# Reshaping a nanobody against a bacterial DUF2442 protein

A phenylalanine, flanked by alanines and a leucine on a short helix, marks the site considered here on a bacterial DUF2442 domain-containing protein. The binder was a 122-residue nanobody. Every binding verdict below rests on a computed assessment of a modelled structure, with nothing measured.

Target sequence: MVRVRSVEIEPNFHLRLTFTNGETRCFDMRPYLDLPVFRRLRDPAFFALAHVEYGTVVWPGAIDIAPETLYERSMAVVRTETSHHA

Starting nanobody: QVQLVESGGGSVQPGGSLRLSCVVSGYSISRFFIGWFRQVPGKGLEWVSGIDPSGSRTYYADSVKGRFTISQDNAKNTVYLQMNSLKPEDTAMYYCAAFDLEADYDEGSTYWGKGTQVTVSS

A model of the two together, with the target as the first chain:
């Protein structure tokens, strides 16, 4: 149901994700970089090639990660208090 | 062995244009995903643009969309970055990189050029 709408690269192999339900979350890719399918993401230049296709994060070579994993294993982004009051 | 050589950098005024070239030797460019990256002193490496091995899909960072165009010429084994409407913020060392998507990660999967300087100032 929930899908990724946008992705931005953050330091230390983190992804800043917005989802179709309006949430913004931060996903730490580091625990997954030892898996064979994700090993080349250890190259920061290759990691930076992340983009959104078919509702999830995709890298060249058909490397993708399930949107459910991205949502369920990410953390909510802490925001400044000014947005709560407006 | 794969080598990448960039050229086409230089100094231009804001609003000007440059075309960067990345000439690849050792293998056909059709084997690689090729990307352009740039680095400004005091900042990390920033991805700029990419082209898939077939040449059918092109990719751009938001900061350059509509101003830069990546293309390839298989006969010359060369990838180009046409840079229009240049801004002072585009000043950087520009690198091309080739990613061998079929190679194992451990060895020889990514190749870099030496870089070419682009300077945009009055």
């Amino acid at each position: 149901m929930v899908r990724v709408r946008s992705v931005e690269i953050e330091p230390n192999f983190h992804l800043r994700l917005t989802f179709t339900n309006g949430e913004t979350r931060c996903f730490d890719m580091r625990p997954y970089l030892d898996l064979p399918v994700f090993r080349r993401l250890r190259d920061p230049a290759f990691f930076a090639l992340a983009h959104v296709e078919y509702g999830t994060v995709v890298w060249p070579g058909a490397i993708d990660i399930a949107p459910e994993t991205l949502y369920e294993r990410s953390m909510a982004v802490v925001r400044t208090e000014t947005s709560h009051h407006a | 062995q794969v080598q990448l050589v960039e050229s086409g950098g230089g100094s231009v005024q804001p609003g000007g244009s440059l075309r960067l070239s990345c000439v690849v030797s050792g293998y056909s460019i059709s084997r690689f995903f090729i990307g352009w990256f740039r680095q400004v002193p005091g900042k990390g490496l920033e991805w700029v643009s990419g082209i898939d091995p077939s040449g059918s899909r092109t990719y751009y960072a938001d900061s350059v969309k509509g101003r830069f165009t990546i293309s390839q010429d298989n006969a010359k084994n060369t990838v180009y970055l046409q840079m229009n409407s240049l801004k002072p913020e585009d000043t950087a060392m520009y690198y091309c990189a080739a990613f061998d998507l079929e190679a194992d990660y451990d060895e020889g999967s990514t190749y870099w050029g030496k870089g070419t300087q682009v300077t945009v100032s009055s």

Residues are numbered sequentially along each chain, without an antibody numbering scheme. Initially, binder Phe33 in CDR1, Phe99 and Leu101 in CDR3, and several framework aromatics covered a nonpolar target patch of Ala45, Phe46, Leu49 and Pro60. Each mutant was compared with the template, meaning the best design up to that point.

## Mutant 1

Phe99→Ile/Leu101→Arg/Tyr105→Arg/Ser109→Thr, all in CDR3, was computed to be strongly unfavorable. No reliable pose emerged. Binder Phe99 and Leu101 had both rested on target Phe46, and Tyr105 on target Arg39, Arg40 and Arg42. Adding positive charge beside a nonpolar patch and three arginines was a plausible cause.

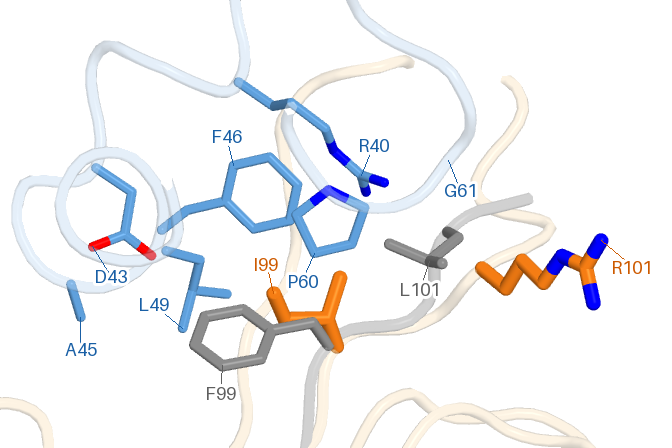
Phe99→Ile/Leu101→Arg laid onto the template's pose near target Phe46 and Leu49, with old side chains gray, new ones orange and target residues blue. Here and below, any dashes link polar atoms that lie close in one sampled model; a bond that most other predictions lack is treated as absent in the text.

## Mutant 2

Tyr105→Phe/Thr110→Gly was computed to be unfavorable. Binder Phe105 kept target Arg40 and reached Asp43, but left Arg39 and Arg42. Glycine, lacking threonine's hydroxyl, lost the hydrogen bond to target Asp43. A new contact between framework Trp47 and target Ala48 apparently did not compensate.

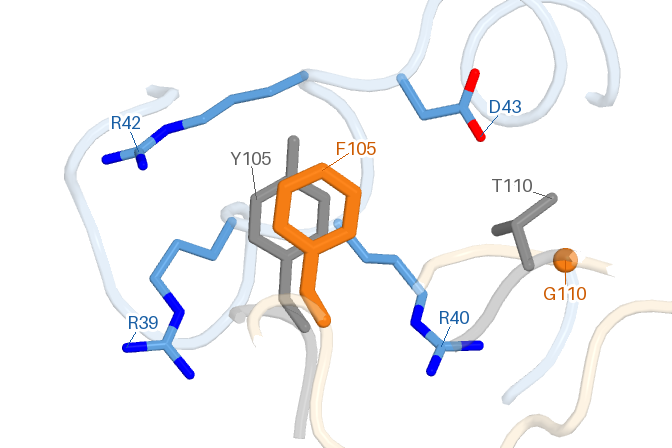
Tyr105→Phe/Thr110→Gly beside target Arg39, Arg40, Arg42 and Asp43.

## Mutant 3

For Phe33→Tyr/Tyr105→Ile, the computed effect was favorable, and this mutant became the template. Binder Tyr33 covered target Leu49 and Pro60 as phenylalanine had. Ile105 stayed against target Arg39 and Arg40, whose stems offer nonpolar surface, but gave up Arg42. These contacts did not explain the gain.

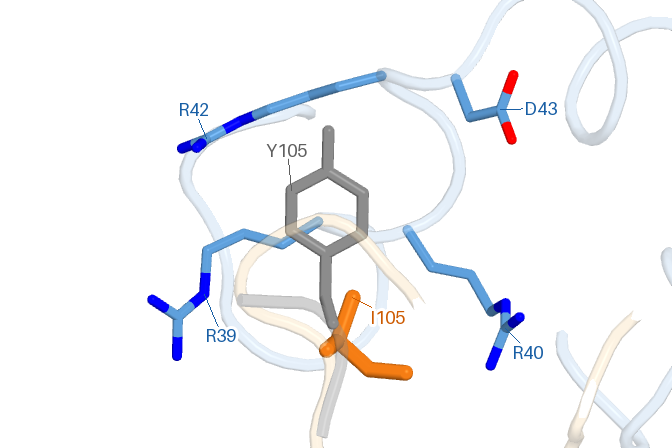
Tyr105→Ile beside target Arg39, Arg40 and Arg42.

## Mutant 4

Tyr59→Phe/Leu101→Asp proved strongly unfavorable in the computation. The model found no dependable pose. In CDR2, binder Tyr59 had leaned on target His51 and lost only a hydroxyl. The likelier culprit was Asp101, since burying a carboxylate against target Phe46 and Pro60 would strip away its water with little return.

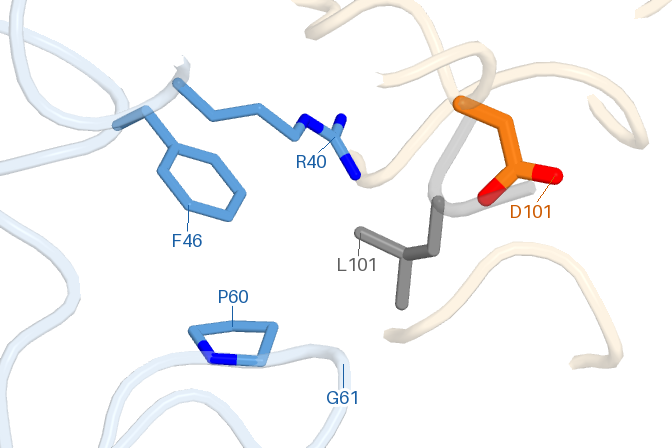
Leu101→Asp near target Phe46 and Pro60.

## Mutant 5

Tyr33→Phe/Leu101→Tyr was computed to be highly unfavorable. Its placement on the target was uncertain. Binder Phe33 had been accommodated in the starting design, so suspicion fell on Tyr101, whose rigid ring may not have fitted leucine's place against target Phe46 and Pro60.

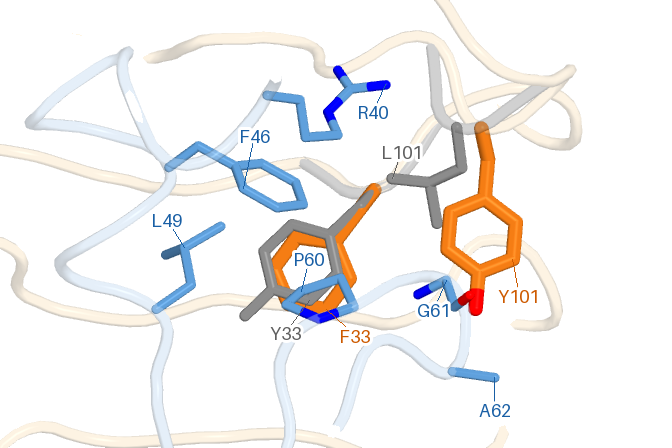
Tyr33→Phe/Leu101→Tyr laid onto the template's pose near target Phe46, Leu49 and Pro60.

## Mutant 6

With Phe99→Glu/Leu101→Trp/Ile105→Trp/Ser109→Tyr, the computed result was very unfavorable. No credible complex formed. Glutamate brought charge to the binder position covering target Ala45, Phe46 and Leu49, while three large aromatics enlarged CDR3. Either burial of charge or crowding could have been responsible.

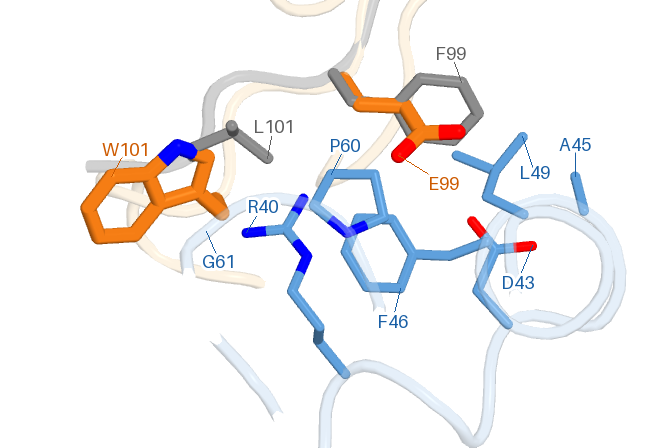
Phe99→Glu/Leu101→Trp laid onto the template's pose near target Ala45, Phe46 and Leu49.

## Mutant 7

Tyr33→Phe/Asp52→Asn/Ile105→Tyr/Thr110→Gly was computed to be strongly unfavorable. The pose was unresolved. Two substitutions merely restored starting residues, which directed attention to the others. Binder Asp52 had made no lasting target contact, though it might have supported CDR2, and Gly110 again removed the hydroxyl that bonded to target Asp43.

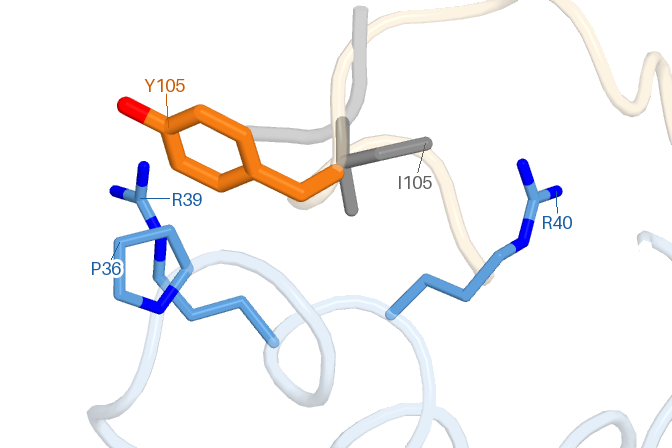
Ile105→Tyr laid onto the template's pose near target Arg39 and Arg40.

## Mutant 8

The computation rated Tyr33→His/Leu101→Tyr highly unfavorable. It gave no trustworthy pose. Histidine offered a smaller, more polar ring to target Leu49 and Pro60. Binder Tyr101 had now accompanied two different residues at position 33 with the same result, strengthening the suspicion that it was too bulky.

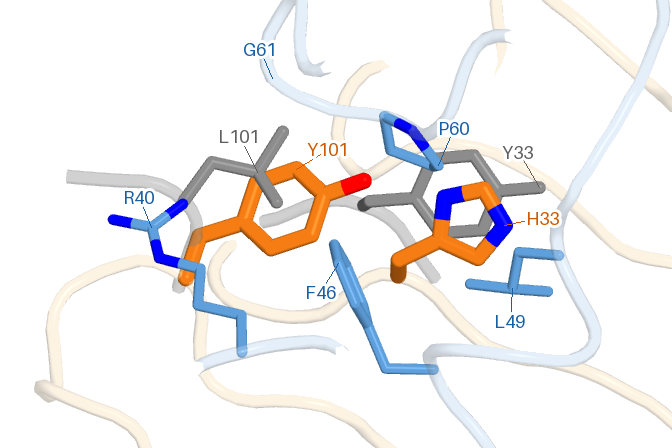
Tyr33→His/Leu101→Tyr near target Phe46, Leu49 and Pro60.

## Mutant 9

Tyr33→Phe/Ser109→Ile was computed to be unfavorable. Binder Phe33 retained target Leu49 and Pro60, and Ile109 only grazed Arg40, like serine before it. Elsewhere in CDR3, Glu107 gained a salt bridge to target Arg42 while Ile105 slipped off Arg40. The loop may have settled less well, but neither substitution could be singled out.

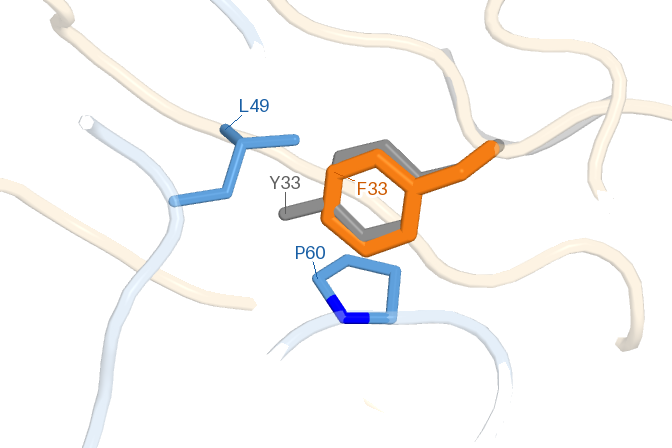
Tyr33→Phe against target Leu49 and Pro60.

## Mutant 10

Tyr33→Arg/Arg57→His/Phe99→Val/Ile105→Leu came out unfavorable in the computation. The nanobody shifted. Its Arg33 lost target Pro60, Val99 lost Phe46, Leu105 only brushed Arg40, and His57 dropped the salt bridge to Glu53.

Framework Phe37 and Leu45 reached target Pro44, and Phe37 also met Ala48. However, binder Trp47 left target Leu49, Tyr59 left His51, and Asp100 lost its backbone hydrogen bond to Arg40. The losses apparently outweighed the new packing.

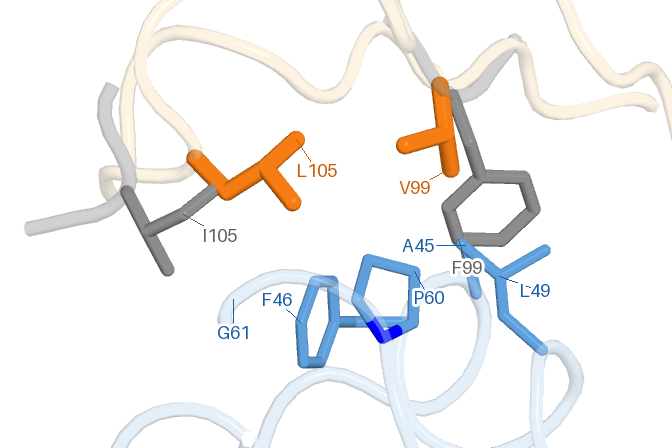
Phe99→Val/Ile105→Leu, with the old binder laid onto the new pose, near target Ala45, Phe46 and Leu49.

## Mutant 11

Asp106→Ser/Ser109→Arg was computed to be about neutral, so the template stayed. Binder position 106 traded a glancing contact with target Arg39 for one with Arg40. Arg109 made no persistent contact, and Ile105 left target Arg40. This edge of CDR3 seemed to bear little load.

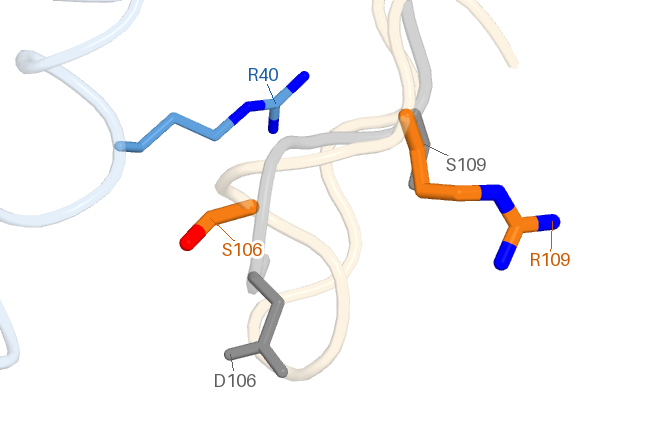
Asp106→Ser/Ser109→Arg near target Arg40, with the old binder laid onto the new pose.

## Mutant 12

Phe99→Met/Leu101→Ile was computed to be strongly unfavorable. No reliable pose remained, although both replacements were hydrophobic. Methionine is more flexible than phenylalanine, and isoleucine branches closer to the backbone than leucine, so shape probably mattered as well as greasiness around target Phe46.

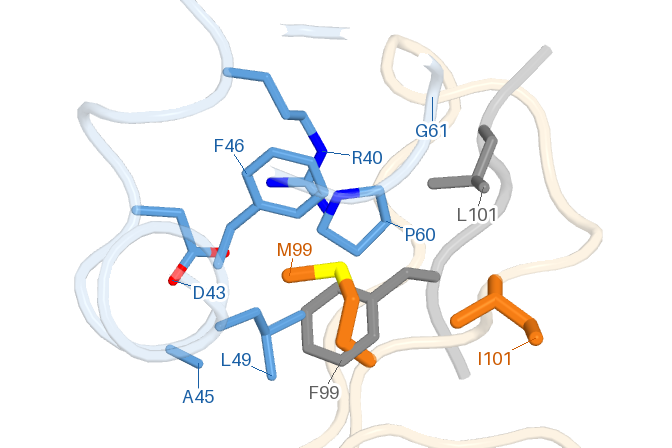
Phe99→Met/Leu101→Ile near target Ala45, Phe46, Leu49 and Pro60.

## Mutant 13

For Tyr33→Ala/Tyr59→Ser/Phe99→Ile/Ile105→Arg, the computed effect was very unfavorable. The nanobody could not be placed with confidence. It had shed the rings covering target Leu49, Pro60, His51 and Phe46 and gained a positive charge near target Arg39 and Arg40. Lost packing and repulsion may both have contributed.

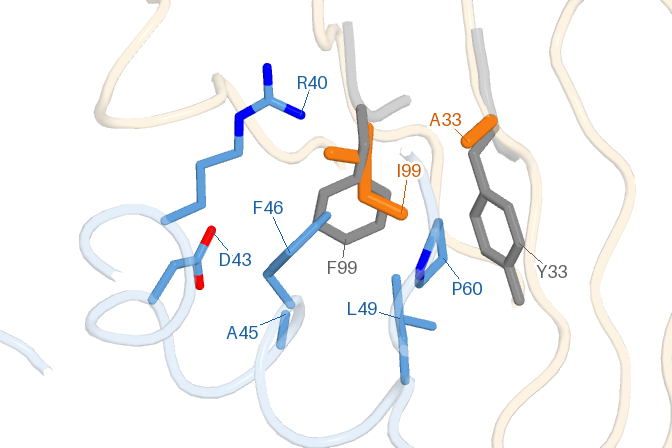
Tyr33→Ala/Phe99→Ile near target Phe46, Leu49 and Pro60.

## Mutant 14

Tyr59→Arg was computed to be favorable and was carried into the template. Binder Arg59 lay against target His51, as tyrosine had. The gain belonged to this lone substitution, though the unchanged partner did not explain it. Arginine's flat, charged tip may have suited the neighborhood of acidic target Glu53.

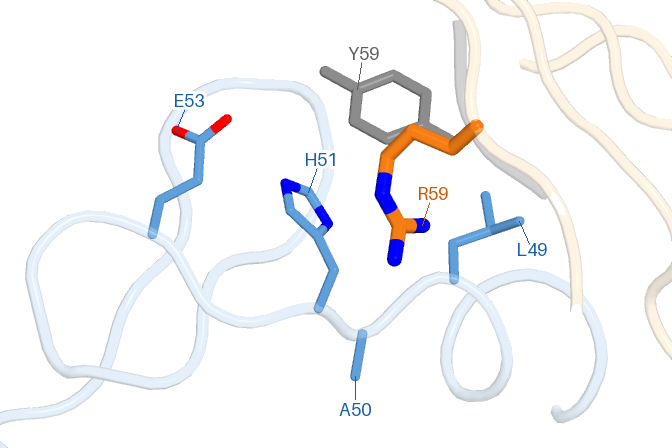
Tyr59→Arg beside target Ala50, His51 and Glu53.

## Mutant 15

Tyr33→Thr/Phe99→Thr/Asp100→Tyr/Ser109→Gly was strongly unfavorable by computation. No convincing pose was found. Small polar threonines replaced the binder's rings over target Leu49, probably weakening the nonpolar core. Gly109 removed a serine that by now hydrogen-bonded to target Arg40, and Tyr100 removed a negative charge near that arginine.

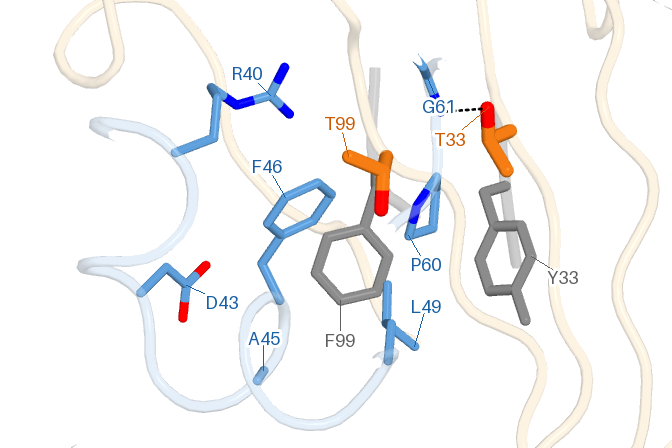
Tyr33→Thr/Phe99→Thr near target Phe46, Leu49 and Pro60.

## Mutant 16

Tyr33→Phe/Arg57→Gln/Leu101→Gly/Ile105→Tyr was computed to be highly unfavorable. The pose was again indeterminate. Glutamine could not preserve the binder's salt bridge to target Glu53. Gly101 left no side chain for target Phe46 and Pro60, and may also have loosened CDR3.

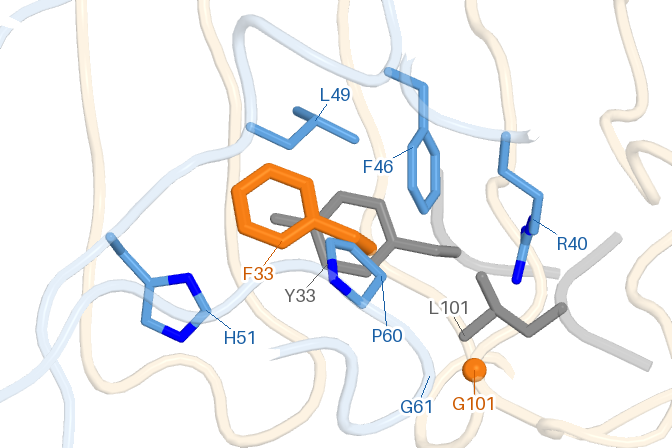
Tyr33→Phe/Leu101→Gly near target Phe46, Leu49 and Pro60.

## Mutant 17

Tyr33→Phe/Arg57→Tyr/Phe99→Val/Leu101→Val was computed to be favorable, and all four substitutions entered the template. The pose shifted. Binder Val101 kept target Phe46 and Pro60 and added a backbone hydrogen bond to Arg40. Val99 held target Ala45 and Leu49 but released Phe46, Phe33 kept only Leu49, and Tyr57 gave up Glu53.

Framework Phe37 gained target Pro44 and Ala48, Trp47 moved from target Leu49 to Ile9, and Arg59 left target His51. The compact valines may have let the framework settle closer. Val99 had also appeared in mutant 10, so the combination seemed to matter.

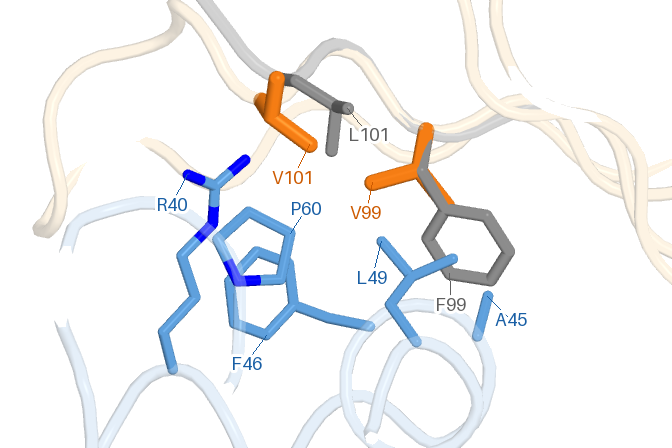
Phe99→Val/Leu101→Val, with the old binder laid onto the new pose, near target Arg40, Phe46, Leu49 and Pro60.

## Mutant 18

Ile105→Ala made no appreciable computed difference, and the template kept isoleucine. Alanine still touched target Arg40, suggesting that bulk at binder position 105 added little in this pose.

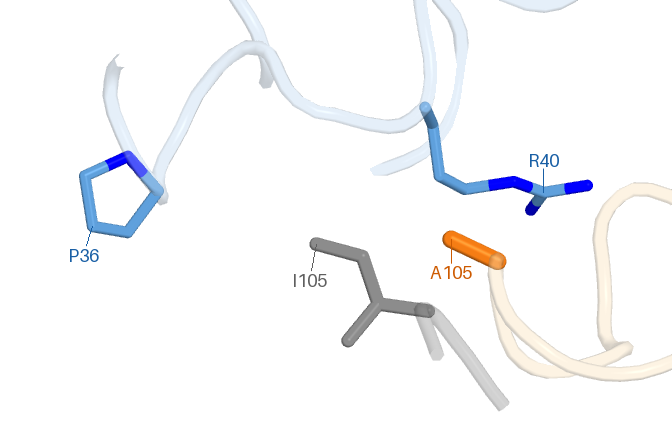
Ile105→Ala near target Pro36 and Arg40.

## What the predictions favor

Mutant 17 was the best design, with a confidently modelled interface and predicted binding far better than the start. It carried Arg57→Tyr/Tyr59→Arg/Phe99→Val/Leu101→Val/Tyr105→Ile.

Final nanobody: QVQLVESGGGSVQPGGSLRLSCVVSGYSISRFFIGWFRQVPGKGLEWVSGIDPSGSYTRYADSVKGRFTISQDNAKNTVYLQMNSLKPEDTAMYYCAAVDVEADIDEGSTYWGKGTQVTVSS

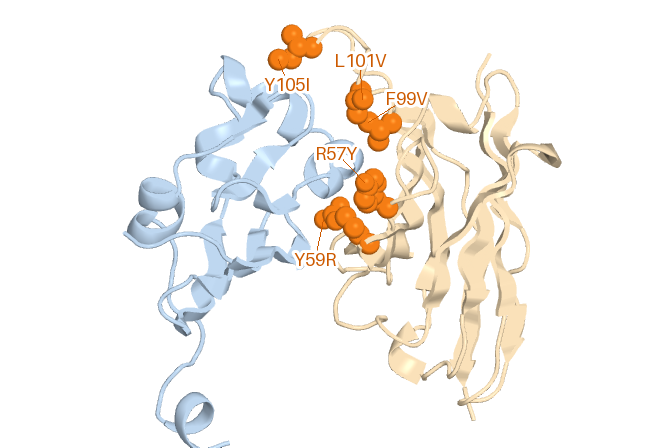
The final complex, with the target pale blue, the binder pale orange and side chains differing from the start as orange spheres.

The predictions favored closely fitted nonpolar cover for target Ala45, Phe46, Leu49 and Pro60, supplied by valines at binder positions 99 and 101 and an aromatic ring at 33. Hydrophobic framework residues Phe37, Leu45, Trp47 and Trp112 extended that cover across target Pro44, Ala45, Ala48 and Ile9.

Polar contacts ringed this core. Binder Asp100 and Val101 made backbone hydrogen bonds to target Arg40, Thr110 bonded to Asp43, and Arg59 bonded to the backbone of Ala48 and Ala50. Binder Asp62 and Lys65 formed salt bridges with target Arg16 and Glu8 respectively, although Asp62 also sat near the like-charged Glu8. A small nonpolar residue sufficed at binder position 105.

The predictions argued against charge at binder positions 99 and 101, aromatics or glycine at 101, arginine at 105 and glycine at 110, though each was tested only alongside other substitutions. Even conservative changes in the core could abolish the modelled pose, so positions 99 and 101 were best chosen together.